The target is a DUF3387 domain-containing protein. Its site is a largely helical surface on which acidic side chains lie among methionines and other nonpolar residues. The binder is a nanobody, and both chains are numbered sequentially rather than by an antibody scheme.

Target sequence: MLNDLLLPMFDDEYYPDVLVAEVRESIKKFAKKVAKSNLSENDIYHFAQETITEINKMKPQFEDLDSSLDDTAADYIAEAMMMVVQDQGYMDIEMEELVATREW

Starting nanobody: QVQLQESGGGLVQAGGSLRLSCAASGFRFPVFSTGWYRQAPGKEREFVAWIYTIGYTNYADSVKGRFTISRDNAKNTVYLQMNSLKPEDTAVYYCARWSFSGGVLDQYWGQGTQVTVSS

Here is the predicted structure of the unmutated complex.
Amino acid sequence: MLNDLLLPMFDDEYYPDVLVAEVRESIKKFAKKVAKSNLSENDIYHFAQETITEINKMKPQFEDLDSSLDDTAADYIAEAMMMVVQDQGYMDIEMEELVATREW
Amino acid sequence: QVQLQESGGGLVQAGGSLRLSCAASGFRFPVFSTGWYRQAPGKEREFVAWIYTIGYTNYADSVKGRFTISRDNAKNTVYLQMNSLKPEDTAVYYCARWSFSGGVLDQYWGQGTQVTVSS
């Protein structure tokens, strides 16, 4: 699963592959944290906030390459993060909350 | 604009099978992250199954091993194969998809299709 994260975003020419790869690495770190046992929903959202903070820092890099972090990027990233949490059995997580701290 | 159209519901005896279909339009290619929810009389709508854009699937515990979600990309259609049906599976089944628009999550639903499982 981790090597499949964000494949639709890589296929989308609007997003530079090198930056999508960096976003994937941030989501892989999130996946490793979520794989721990005994997590609350608040733990999951805290880890998601850390992940989104890393991605927020990439916004100027996307813009420098004539791209952006937009609603379509939110679709790709939120889906990938939701897939990660549901794979670990967390079925009550709200997709919008996973990416709520985005500045994009 | 997004449109979702369910079909395939009906009346079936316990232990029987049904296949629901959800035809989708207005979504961008490649294939959509789409799923199924259900609502029984007097209950809140509940999650049933989901298929992600890259083909991974998830199921509610109550349907694991009995229900299978699948997708036909050429037809822009998602299916729910329901086997070993029980009376507690009786509900209106809704096809669903979520997408961000204007910075917020929009939820898209079909009209629903009734599934009734008799003892």

Initially, the nanobody's CDR2 loop lies against target residues E79, M82, M83 and Q86, while CDR3 reaches D71, D75, M95 and R102. All structures and binding effects described here are predictions, and none has been measured. Each variant is built on and compared with the baseline, the best design so far, and its substitutions are kept only if it outperforms that design.

The first variant combines S33T in CDR1, T53A in CDR2 and G103M in CDR3, and greatly underperforms in silico. It cannot be placed reliably on the target. Removing the T53 hydroxyl, which bonds to target E79, may contribute, as may stiffening G103, whose backbone bonds to target D71 and R102, but the effects are inseparable.

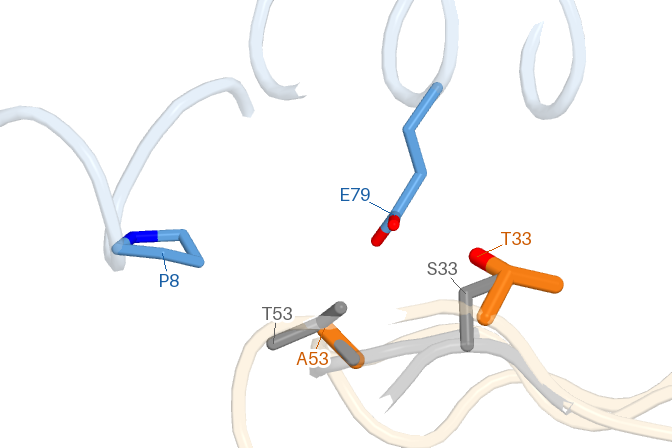
T53A and S33T are laid onto the earlier pose near target P8 and E79, with old side chains gray, new ones orange and target residues blue. Only one of the repeated predictions is pictured each time, with dashes for its possible hydrogen bonds; a bond that most other predictions lack is treated as absent in the text.

W98F, in CDR3, performs about as well as the baseline. Neither ring touches the target steadily, although binder S99 loses its hydrogen bond to target D75.

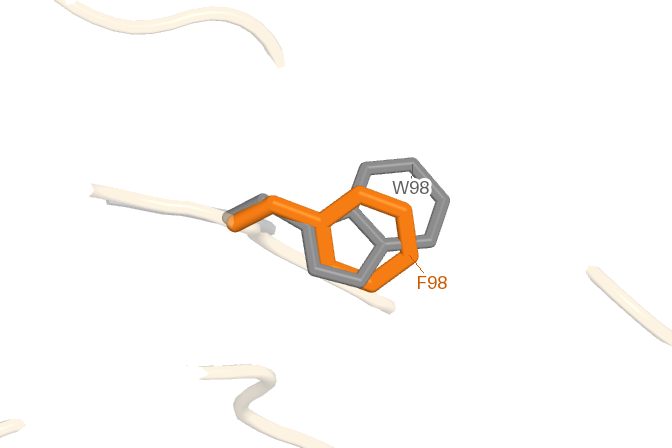
W98F is shown with no target residue close enough to draw.

With Y52H in CDR2, the design underperforms in silico. Histidine keeps tyrosine's contacts with target M82, M83 and Q86, but hydrogen-bonds to E79 instead of packing against it. A smaller, more polar ring probably suits this methionine-rich patch less well.

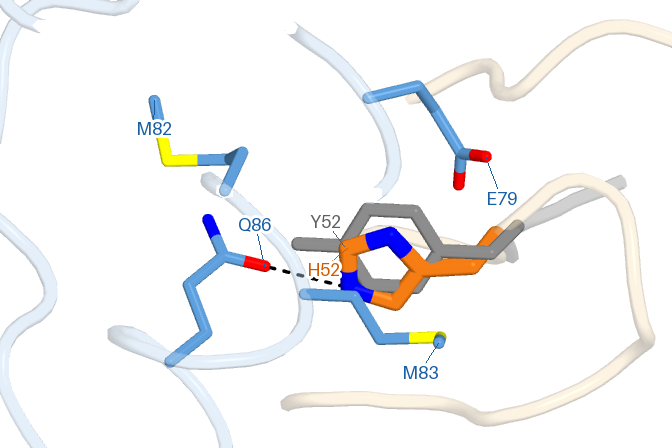
Y52H is shown with target E79, M82, M83 and Q86.

The CDR1 substitution F29N outperforms the baseline in silico and is kept. Phenylalanine has no stable partner, whereas asparagine hydrogen-bonds to target D75, and neighboring binder R28 gains packing against D71. Engaging this acidic edge seems to outweigh the contacts lost elsewhere.

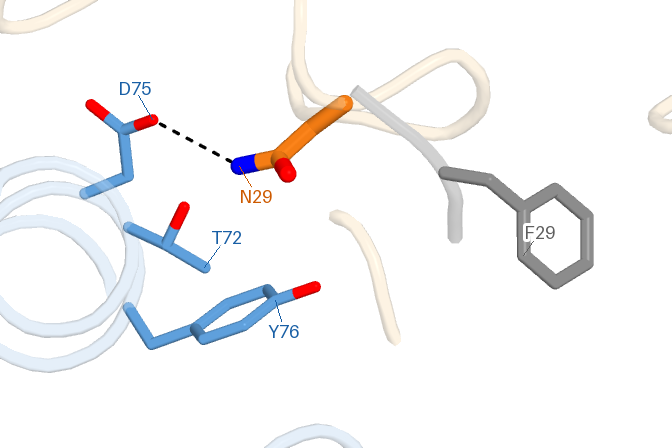
F29N appears near target T72, D75 and Y76, with the old binder laid onto the new pose.

At the same position, N29S underperforms. Serine still bonds to target D75, but binder R28 loses its D71 packing, T72 hydrogen bond and D75 salt bridge. Asparagine's advantage may therefore lie in how it arranges the loop.

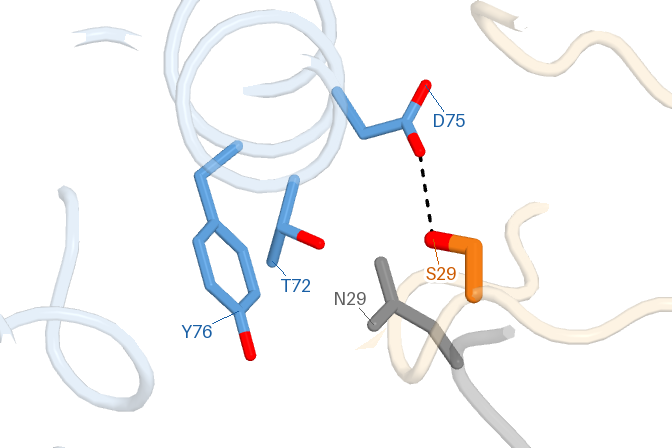
N29S is shown beside target T72, D75 and Y76.

Combining N58G in CDR2 with W98F and V104Q in CDR3 leaves computed performance essentially unchanged. Glycine gives up a hydrogen bond to target Q86 and packing against M91, the smaller ring only grazes M95, and position 104 remains marginal. These losses appear either tolerable or offset.

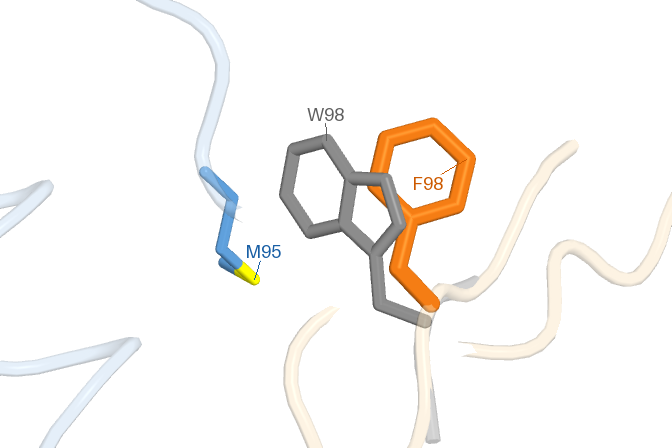
W98F is shown beside target M95.

Y52F and T57I, both in CDR2, together outperform the baseline in silico and are carried forward. Phenylalanine preserves packing against target E79, M82 and M83 and rests against Q86 instead of bonding to it, while binder Y56 trades hydrogen bonds with M1 and D4 for one with D87. Position 57 has no lasting contact before or after. The less polar ring is a plausible cause, though this pair does not isolate it.

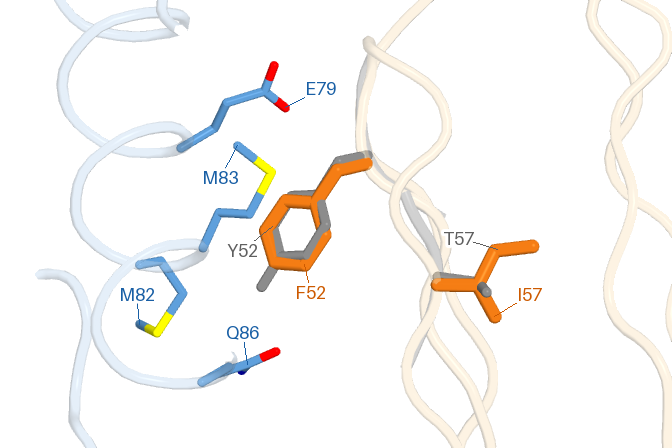
Y52F and T57I are shown with target E79, M82, M83 and Q86.

T34S, in CDR1, underperforms the new baseline. Neither residue engages the target, but binder F32 loses its packing against target E79, so threonine's methyl group may support the loop from within.

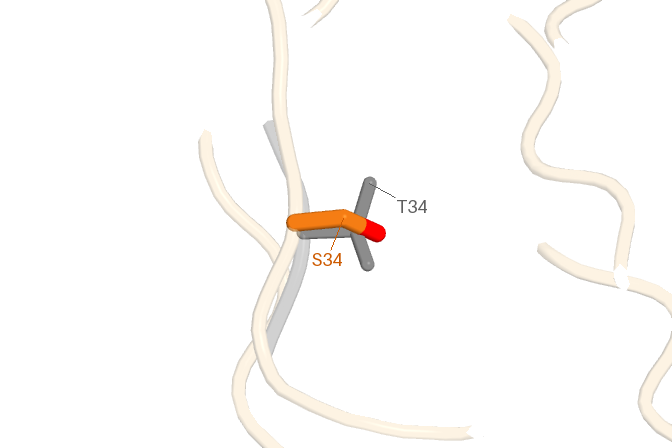
T34S is shown with no target residue within drawing distance.

Pairing N29L in CDR1 with L105F in CDR3 underperforms by a wide margin in silico. Position 105 lies against target M95 and E96 either way. Leucine at 29, however, cannot hydrogen-bond to target D75, and binder R28 releases D71 and T72, which makes CDR1 the likelier source of the decline.

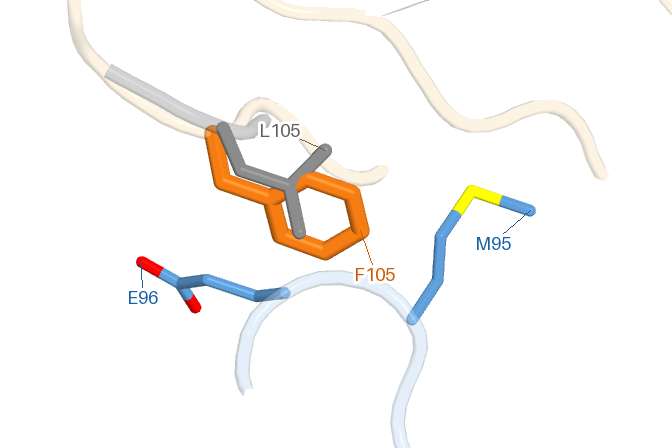
L105F is shown against target M95 and E96.

The CDR3 combination W98F, V104L and D106G outperforms in silico and becomes the baseline. Both rings at 98 now sit against target D75, A78, E79 and M95, while 104 only brushes R102 and 106 has no steady partner. The gains arise elsewhere, as binder S33, framework F47 and W50 settle against target E79, Q86 and M82, respectively. The nanobody may seat more closely, but no single substitution can be credited, and W98F alone was neutral earlier.

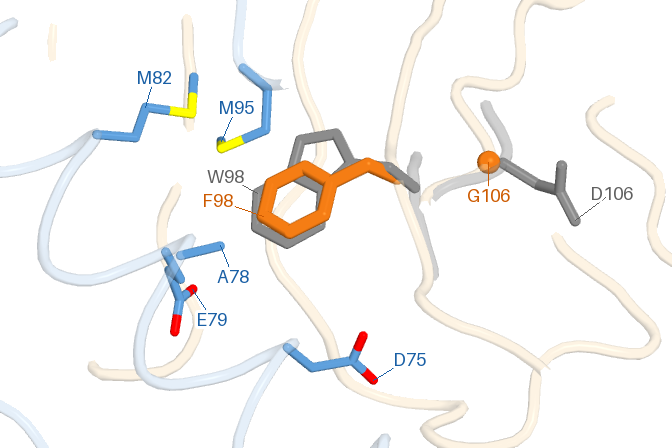
W98F and D106G are shown with target D75, A78, E79, M82 and M95.

Introducing S33H into CDR1 makes the design underperform severely. Serine hydrogen-bonds to target E79, whereas histidine bonds to the D75 backbone and spreads across D75, E79 and M95. Binder R28 loses its hold on D71 and T72, suggesting that the added bulk displaces the loop.

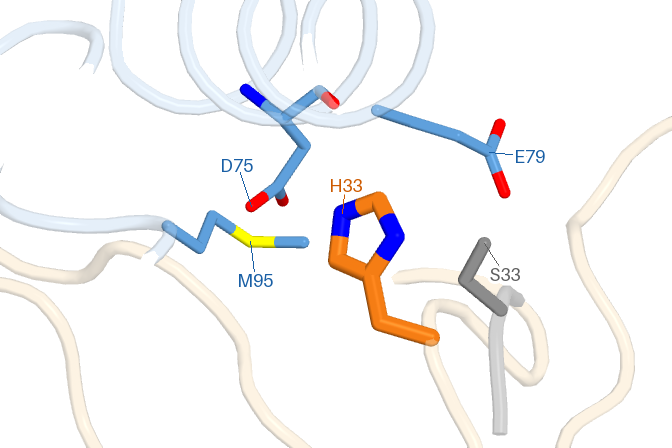
S33H is shown among target D75, E79 and M95.

A variant carrying N58L in CDR2 and G102Q in CDR3 underperforms in silico. Leucine replaces a hydrogen bond to target Q86 with packing, and glutamine loses the backbone bond that glycine makes to D71. Either loss could matter, as could the accompanying withdrawal of binder R28 from D71 and T72.

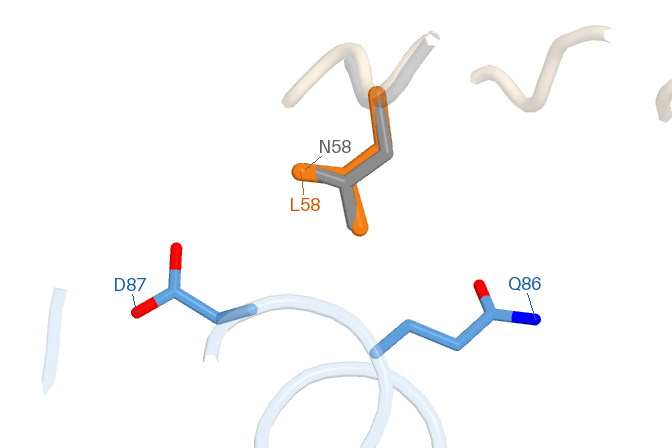
N58L is shown near target Q86 and D87.

F98Y, in CDR3, greatly underperforms the baseline. Tyrosine retains target M95 but loses D75, A78 and E79, and binder F47 and W50 lose their recently gained packing. The added hydroxyl probably cannot be accommodated where the ring meets the helix.

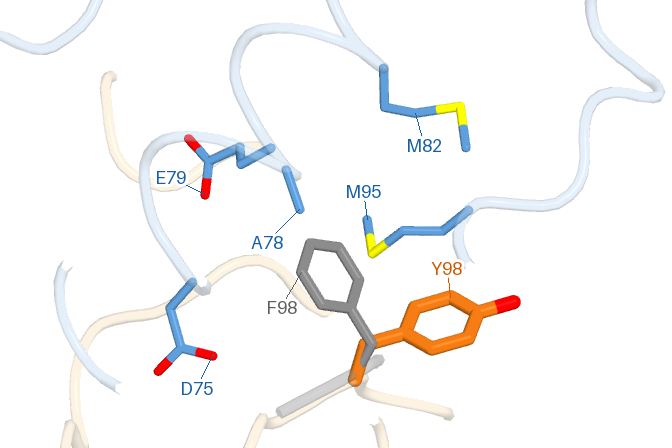
F98Y is shown with target D75, A78, E79, M82 and M95.

The CDR2 reversion F52Y underperforms heavily in silico. It restores the hydrogen bond to target Q86 and keeps the same packing partners, so the contacts do not explain the decline. It does isolate a preference for phenylalanine, perhaps because stripping water from the hydroxyl costs more than the bond returns.

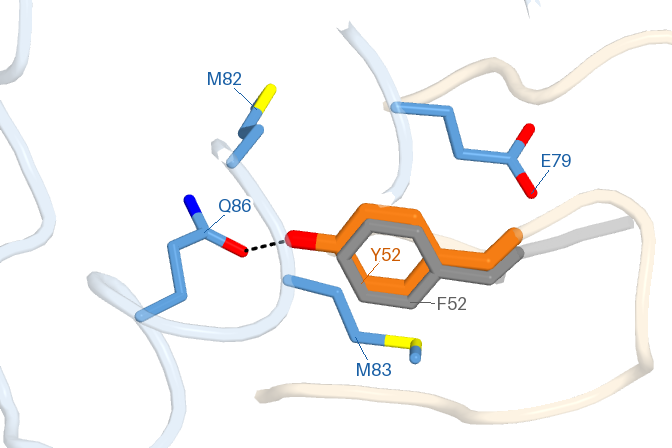
F52Y is shown against target E79, M82, M83 and Q86.

Together, G102D and G106Y in CDR3 underperform. Aspartate keeps the backbone bond to target D71 but brings a negative charge close to that carboxylate, which is probably repulsive. Position 106 still has no stable contact, while the packing recently gained by binder S33, F47 and W50 disappears.

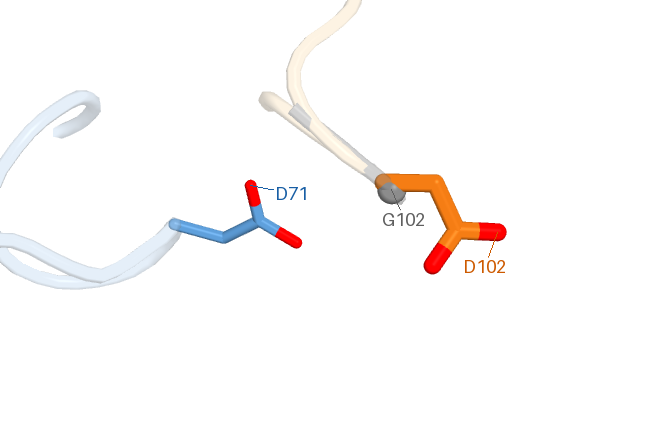
G102D is shown beside target D71.

When F32M in CDR1 accompanies F52Y in CDR2, the variant greatly underperforms in silico. Methionine loses the ring's packing against target D75, Y76 and E79, while tyrosine adds bonds to Q86 and the M83 backbone. Because F52Y alone is so damaging, the cost of F32M remains uncertain.

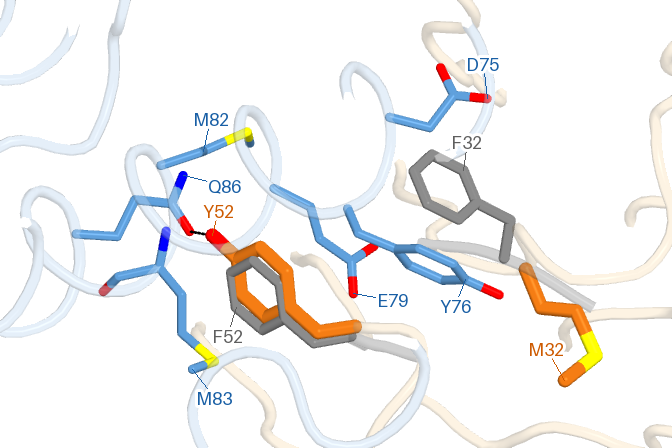
F52Y and F32M are shown with target D75, Y76, E79, M82, M83 and Q86.

The CDR3 substitution F100R underperforms by a large margin. Phenylalanine covers target D71, A74, D75, A78 and R102. Arginine forms salt bridges with both aspartates, but leaves the alanines and approaches the like charge of R102. Charge pairing apparently cannot replace a ring over this shallow patch.

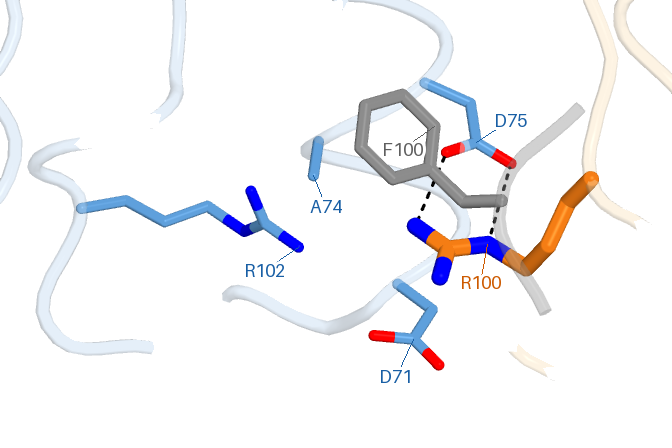
F100R appears near target D71, A74, D75 and R102, with the old binder laid onto the new pose.

F52Y and Y56F in CDR2, combined with G102S in CDR3, underperform severely in silico. Position 52 regains its bond to target Q86, position 56 stays against M1 and M83, and serine loses glycine's backbone bond to D71. F52Y could account for the result by itself, so little follows about the other substitutions.

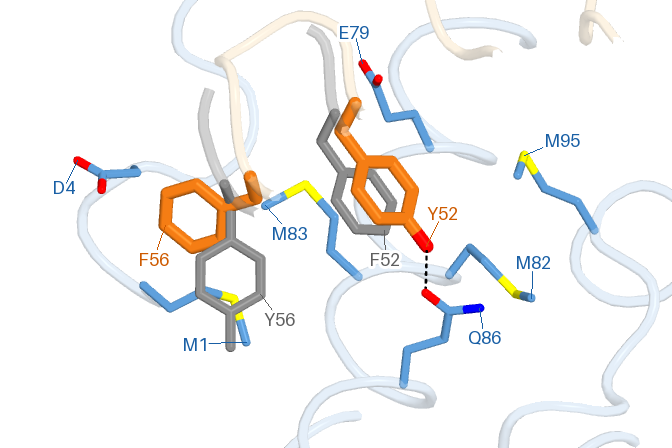
F52Y and Y56F are shown with target residues including M1, E79, M82, M83 and Q86.

With F100H in CDR3, the design greatly underperforms the baseline. Histidine hydrogen-bonds to target D71 and keeps the backbone bond to D75, but no longer covers A74, A78 or R102. As with arginine, binder R28 also loses D71 and T72, and polar contacts seem a poor exchange for nonpolar packing.

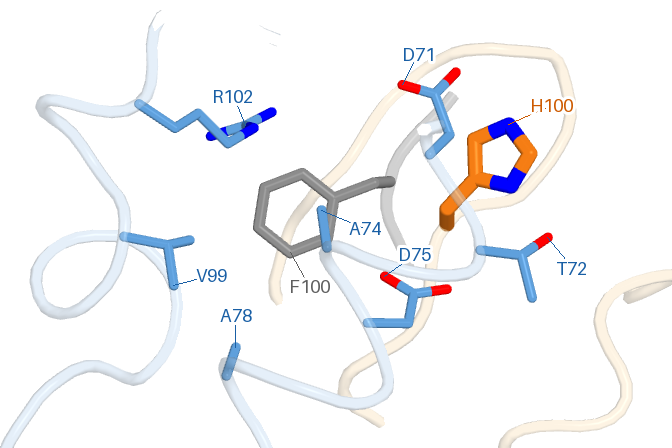
F100H is shown with target residues including D71, A74, D75, A78 and R102.

The best design overall carries F29N, Y52F, T57I, W98F, V104L and D106G. It far outperforms the starting nanobody in silico, and its interface is predicted with confidence.

Final sequence: QVQLQESGGGLVQAGGSLRLSCAASGFRNPVFSTGWYRQAPGKEREFVAWIFTIGYINYADSVKGRFTISRDNAKNTVYLQMNSLKPEDTAVYYCARFSFSGGLLGQYWGQGTQVTVSS

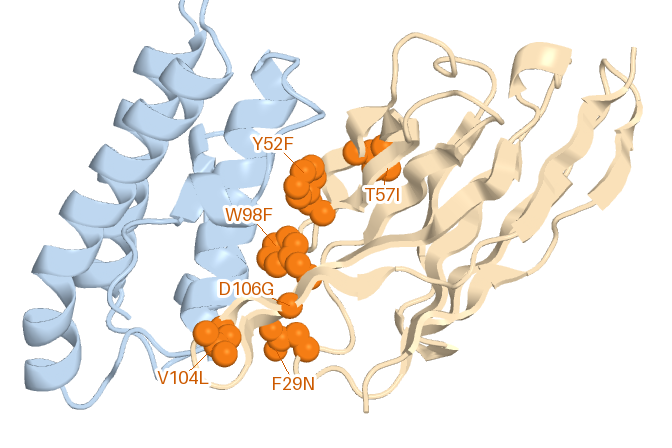
The final complex shows the target in pale blue and the binder in pale orange, with side chains that differ from the start as orange spheres.

Despite the site's acidity, the predictions favor a binder centered on nonpolar rings: F52 against target M82 and M83, F98 between A78 and M95, and F100 over A74 and A78. Binder F32, F47, W50, I54, Y56 and L105 extend this packing, although their individual contributions are not isolated. Polar contacts complement it, with binder R28 pairing with target D75 and the small hydroxyl side chains of S33 and T53 bonding to E79. The favored binder loops keep glycines at 102 and 103, whose backbones reach target D71, along with N29 and T34, which lie outside the final contacts and may shape CDR1.

The predictions argue against tyrosine at binder positions 52 and 98, histidine at 52, polar or charged replacements at 100, bulk at 33 and, less certainly, an acidic side chain beside target D71. On this surface, an added hydrogen bond or salt bridge is not expected to improve binding when it comes at the expense of a well-seated phenylalanine.